The target is a KTSC domain-containing protein from Pseudomonadota.

Target sequence: MATVEKSRWQAATELLSREIHGQPARLEVASLRIGDQIEAEWSPLRGITYDPKDDLFEFQFEDVDHLVRHPRTFAVREREGLADSLAVVDDEGAEHIVQFREPFPLPPTPV

Starting minibinder sequence: RPPPASRREPFGVRVTPLSARETEYVWATRNAEGYFALATVLVRRRPSGSERRRVEIRAADAAEVARLNPVTPAIRERLREIFEIQVR

Backbone model:
Amino acid sequence: MATVEKSRWQAATELLSREIHGQPARLEVASLRIGDQIEAEWSPLRGITYDPKDDLFEFQFEDVDHLVRHPRTFAVREREGLADSLAVVDDEGAEHIVQFREPFPLPPTPV
Amino acid sequence: RPPPASRREPFGVRVTPLSARETEYVWATRNAEGYFALATVLVRRRPSGSERRRVEIRAADAAEVARLNPVTPAIRERLREIFEIQVR
Repeated sequence: MATVEKSRWQAATELLSREIHGQPARLEVASLRIGDQIEAEWSPLRGITYDPKDDLFEFQFEDVDHLVRHPRTFAVREREGLADSLAVVDDEGAEHIVQFREPFPLPPTPV
Repeated sequence: RPPPASRREPFGVRVTPLSARETEYVWATRNAEGYFALATVLVRRRPSGSERRRVEIRAADAAEVARLNPVTPAIRERLREIFEIQVR
């Protein structure tokens, strides 16, 4: 996982959203207190955003926005130059993991 | 690695109408380890009649859960329509 500095989260999510193109993605949330929950199972992911004013990370699926408040870390996993998943850890230690159906090349200036 | 999805039964709920088209639902489930999770869902009805949902899930303590209302059959059906999220 390549960690993205928080000052770059808004720009990084904008760039990632262009590459995502509404493709199917799987969203899982895991922590000791929440358990392991699937929030989206290969549903169209329209985009992701980070709003620094509200300190809010959003995964924007077709008819559902999944919200992560006060995210602590944001990281992207690459395999052979292609982004295949990303993770956001919130301030309660819960890990929100997105897997992409169609891995894609990252823009030139990721973290 | 995760087992097939199973629906956790909500055991507590709070419904707050915020406007003519927007309602907040808070519901609680219990995981296999006995910890509580709260889902907060804002449901907004568009003029078209379709609904948009904004979902946040977090851990909850017993005091937060104790303030929720029992889930009636009518509410259970509504929650199923709103929270069609697979839970393990």

All structures and outcomes described here are computed predictions, not laboratory measurements.

## Mutant 1: A37->L

After A37->L, the binder likely binds as before. On its third strand, A37 only grazes target Q37, whereas the longer leucine rests against target I34. Binder I85 also meets target Q37, and binder R88 forms a salt bridge with target D36. These added contacts bring no clear benefit, so the starting design remains the parent sequence, the best design so far, on which the next mutant is built.

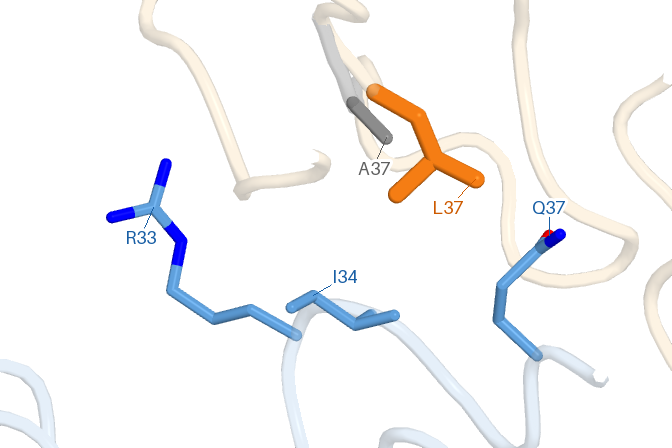
A37->L is shown near target R33, I34 and Q37, with the old side chain gray, the new one orange and target residues blue. Each close-up shows one of several predicted models, with close polar atoms joined by dashes; a bond that most other predictions lack is treated as absent in the text.

## Mutant 2: E51->I

Set against the parent sequence, E51->I is predicted to match it. Glutamate and isoleucine both merely brush target D63 from the binder's fourth strand, which may be why removing the negative charge matters little. Binder R52 gains a hydrogen bond to the backbone of target F61, but the mutation is not kept.

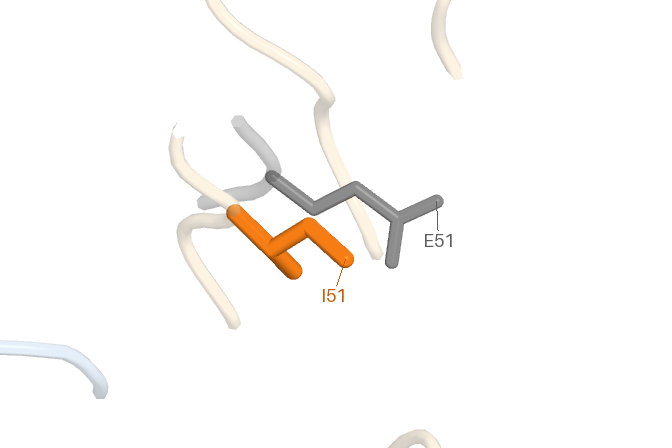
E51->I is shown with no target residue close enough to draw.

## Mutant 3: R1->H

Against the target, the R1->H mutant is modelled to perform on par with the parent sequence. Neither residue holds a steady contact from the binder's N-terminal loop. Although binder R54 now lies against target D65, the parent sequence stays.

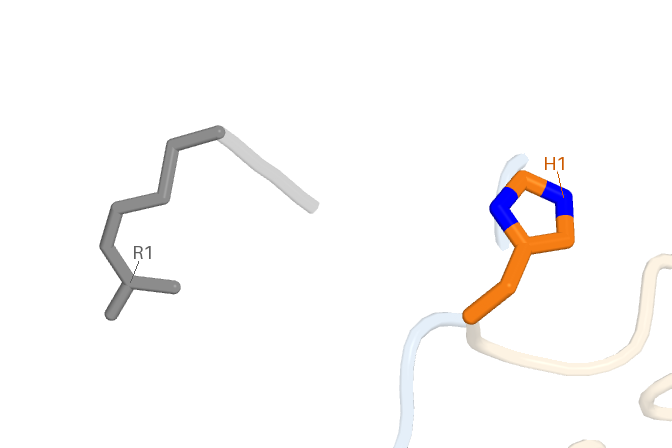
R1->H is shown with the old binder laid onto the new pose and no target residue nearby.

## Mutant 4: R88->E

The binder is changed by R88->E, with no net effect expected on binding. This reverses the charge at its C-terminus, where neither side chain engages the target consistently. R88 is retained.

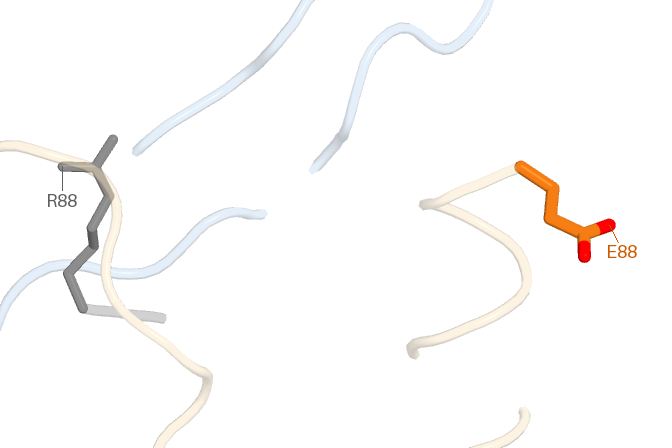
R88->E is shown with the old binder overlaid on the new pose and no target residue in range.

## Mutant 5: R8->G

With the parent sequence as the baseline, R8->G leaves predicted affinity about level. Binder loop residue R8 skims target I34, D36 and Q37, while glycine makes no lasting contact. Those glancing touches apparently contribute little, and the mutation is set aside.

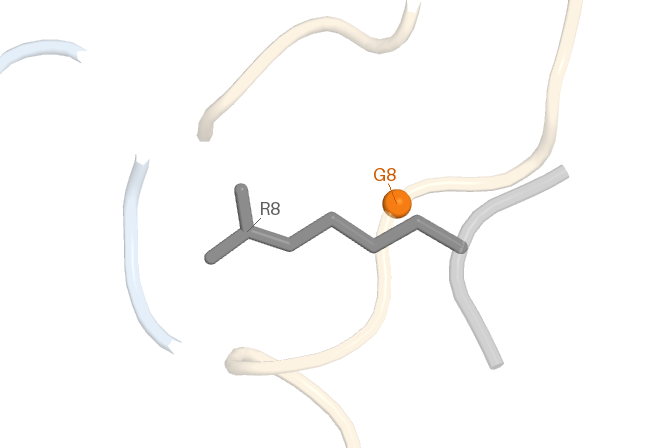
R8->G is shown with the old binder superposed on the new pose and no target residue near enough to draw.

## Mutant 6: N31->G

Predicted binding by the N31->G mutant far surpasses that of the parent sequence. On the binder's second strand, N31 hydrogen-bonds to the backbone of target R33. Glycine gives up that bond and only brushes target R33 and I34, but its neighbour, binder A32, now makes a backbone-to-backbone hydrogen bond with target R33. Farther off, binder R52 bonds to the backbone of target F61 and rests against target D63.

Glycine is small and flexible, so it may let the binder's main chain settle against this target loop in a way asparagine hinders. N31->G joins the parent sequence.

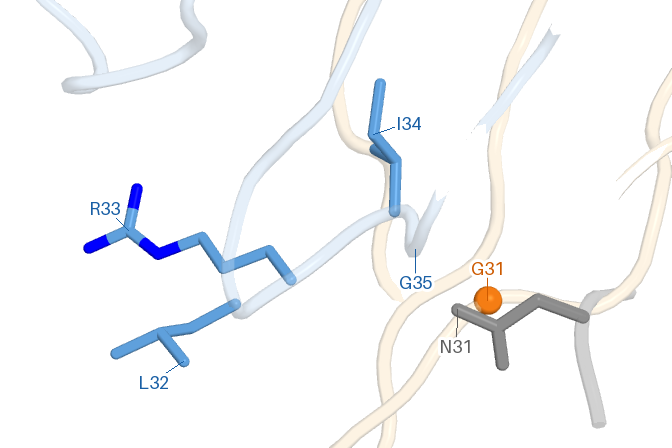
N31->G is shown beside target L32, R33, I34 and G35.

## Mutant 7: E33->R

After E33->R, the binder likely holds the target about as tightly as the new parent sequence does. Binder loop residue E33 has no stable partner, whereas arginine lies against target L32. That contact seems to add little, and E33 stays.

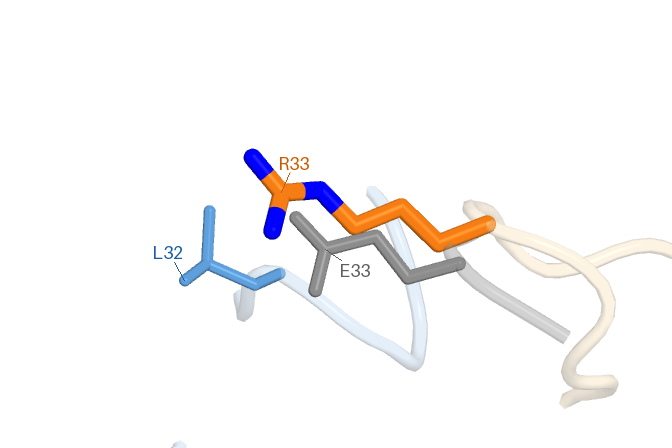
E33->R is shown next to target L32.

## Mutant 8: A37->L

Made now alongside G31, A37->L again matches the parent sequence in the predictions. Here binder A37 already sits against target I34 and Q37, and leucine keeps only the I34 contact. Binder R52 also loses its contacts with target F61 and D63. Leucine offers no advantage in either background and is not adopted.

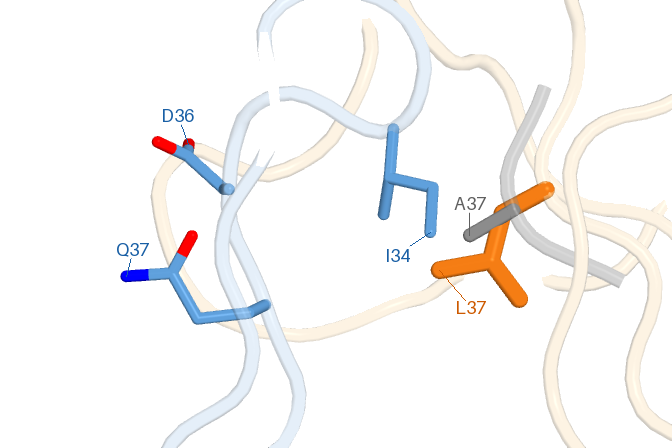
A37->L is shown with target I34, D36 and Q37.

## Mutant 9: R54->K

The R54->K mutant is computed to perform on par with the parent sequence. From the binder's fourth strand, lysine reproduces arginine's salt bridges with target E58 and D65 and its contact with target L67, suggesting that either long, positive side chain suits this acidic patch. Binder A37 loses touch with target I34, and binder R52 with target F61, at no evident cost. R54 is retained.

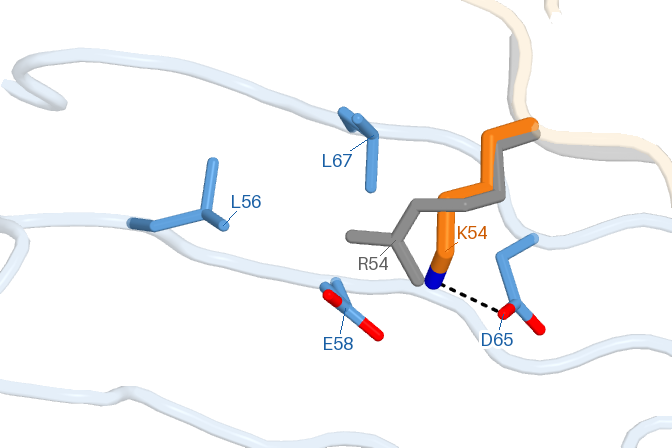
R54->K is shown among target L56, E58, D65 and L67.

## Mutant 10: E33->H and Y35->H

The binder takes E33->H and Y35->H together, and no net change in binding is predicted. Binder H33 grazes target L32, where glutamate had no steady contact. On the third strand, binder H35 leans on target R33 as tyrosine does, so a smaller ring appears able to fill this role. Neither mutation is carried forward.

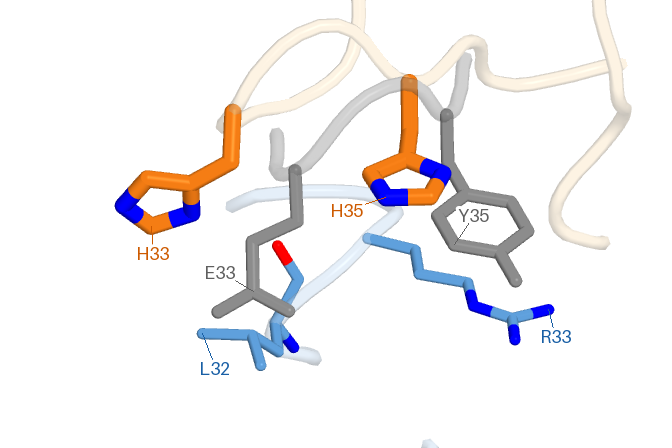
Y35->H and E33->H are shown with target L32 and R33.

## Mutant 11: E33->G and A37->F

Relative to the parent sequence, E33->G with A37->F keeps expected affinity at baseline. Binder G33 lightly meets target L32, and binder F37 contacts target I34 and Q37 just as alanine does. Binder I85 gains contact with target Q37, and binder Q86 pairs backbones with target I38, but binder R88 comes near the similarly charged target R26. These effects may offset one another, and the parent sequence is unchanged.

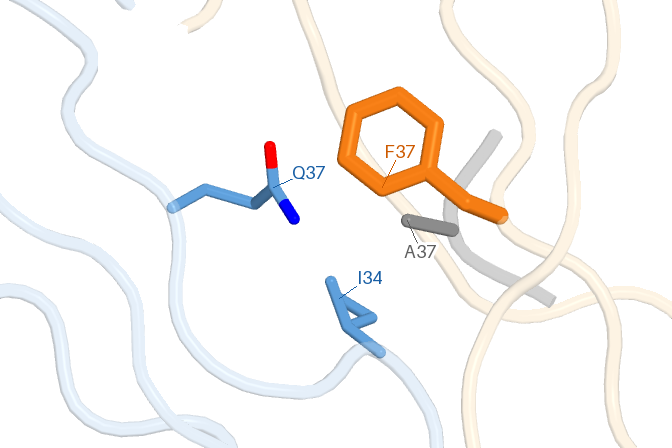
A37->F is shown with target I34 and Q37.

## Mutant 12: R53->L

Modelled binding by the R53->L mutant far exceeds that of the parent sequence. On the binder's fourth strand, both residues make backbone hydrogen bonds with target D63 and D65 and sit against target V64, so the local contacts alone do not explain the gain. Leucine may simply be a better nonpolar partner for valine.

Elsewhere, binder Q86 gains a hydrogen bond to target E39 and binder V87 pairs backbones with target E41, while binder A37 loses contact with target I34. R53->L joins N31->G in the parent sequence.

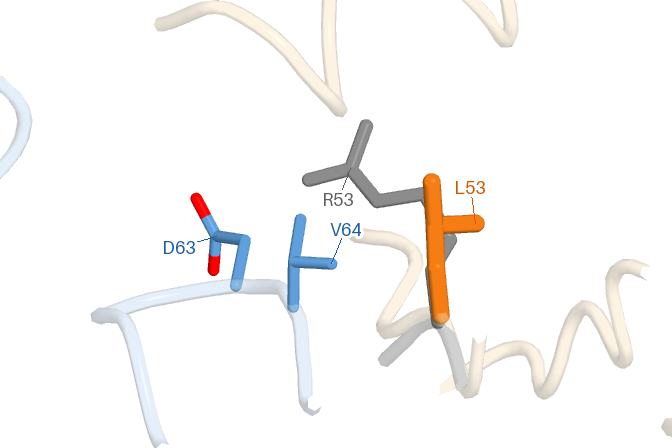
R53->L is shown beside target D63 and V64.

## Mutant 13: F83->R

After F83->R, the binder likely binds much as before. In its second helix, F83 just reaches target I38, and arginine finds no steady partner. Binder A32, A37 and R46 gain contacts with target R33, I34 and E62, respectively, while binder A37, E56 and I57 lose contacts with target Q37, L67 and V29. The exchange appears roughly even, and the parent sequence stands.

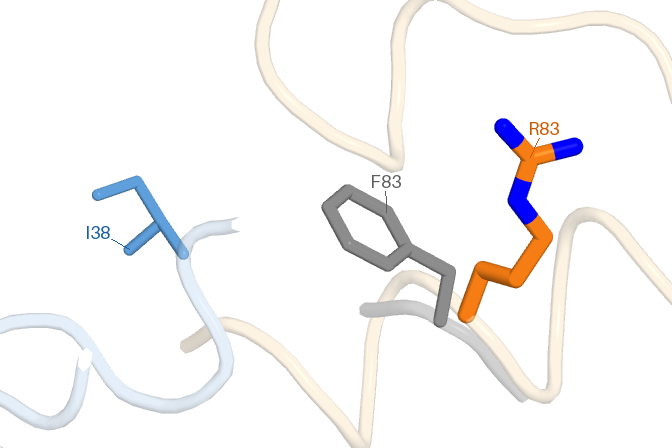
F83->R is shown near target I38.

## Mutant 14: Y35->W

Y35->W is predicted to underperform the parent sequence by a wide margin. Binder Y35 rests against target R33, but the tryptophan mutant cannot be placed reliably on the target, so its contacts are unknown. Since tyrosine and histidine are both accommodated, the larger double ring may be too bulky here. Y35 stays.

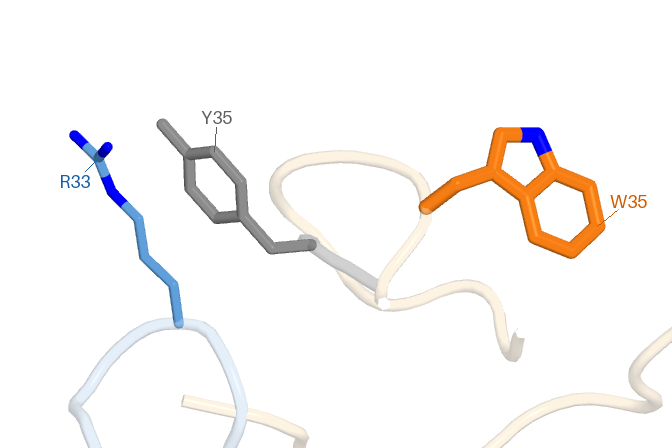
Y35->W is shown near target R33, with the mutant laid onto the earlier design's pose.

## Mutant 15: A39->R and F83->R

Against the target, the mutant combining A39->R and F83->R is computed to perform better than the parent sequence. On the binder's third strand, A39 has no regular contact, whereas R39 hydrogen-bonds to target Q37 and forms a salt bridge with target E39. Binder R83 also pairs with that glutamate and bonds to the backbone of target I38. Binder R46, R54 and Q86 gain contacts with target E62, D65 and V64, respectively, while binder V87 and R88 lose hydrogen bonds to target E41 and S43.

F83->R alone makes no clear difference to this same parent sequence, so the gain appears to need A39->R, either by itself or in cooperation with R83 around the target's negative charge. Both mutations are carried forward.

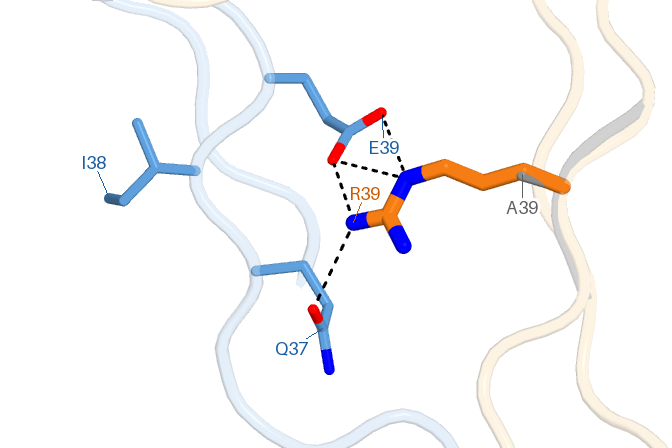
A39->R is shown with target Q37, I38 and E39.

## Mutant 16: R46->L

The binder is changed by R46->L, with no net effect on predicted binding. From the third strand, binder R46 bonds to the backbone of target E62 and forms a salt bridge with target D63. Leucine loses both interactions, which suggests they are dispensable. The mutation is not kept.

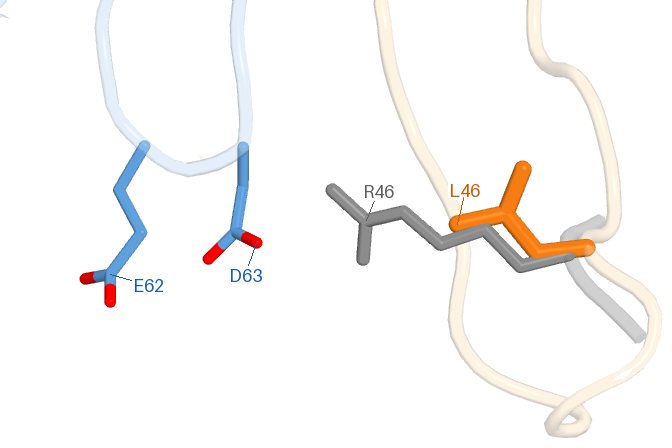
R46->L is shown near target E62 and D63.

## The best design and what the target wants

The best design overall is mutant 15, which carries N31->G, A39->R, R53->L and F83->R. It is predicted to bind far better than the starting design, and its interface is modelled with confidence.

Final sequence: RPPPASRREPFGVRVTPLSARETEYVWATRGAEGYFALRTVLVRRRPSGSERLRVEIRAADAAEVARLNPVTPAIRERLREIREIQVR

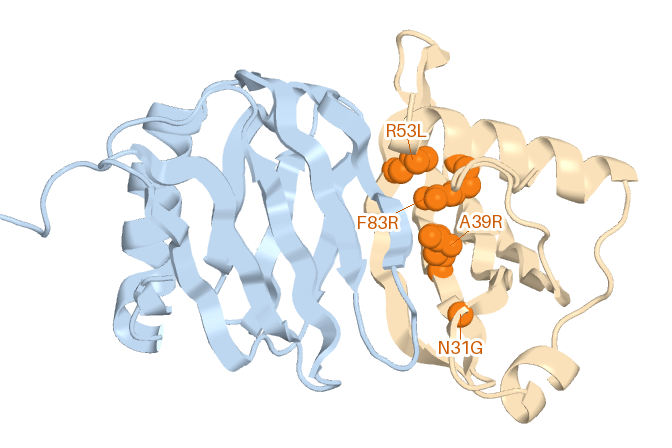
The whole final complex is shown with the target pale blue, the binder pale orange and the side chains that differ from the start as orange spheres.

The predictions favor a binder whose fourth strand pairs with the target's backbone at D63, D65 and L67, through binder positions 53 and 55. Nonpolar side chains suit this stretch: binder L53 and V55 cover target V64, and binder I57 meets target V29, I34 and Q37. The intervening binder residues supply complementary charge, with arginine or lysine at 54 facing target E58 and D65, and E56 facing target R69. Positions 55 to 57 are never varied, so their roles rest on modelled contacts alone.

Near target R33, the predictions favor glycine at binder position 31, a backbone hydrogen bond from position 32, and a modest ring such as tyrosine or histidine at 35. Near target E39, they favor arginines at binder positions 39 and 83 together, while alanine suffices at 37.

They disfavor tryptophan at binder position 35, asparagine at 31 and arginine at 53, and they offer little reward for the changes tried at the termini or in the loops.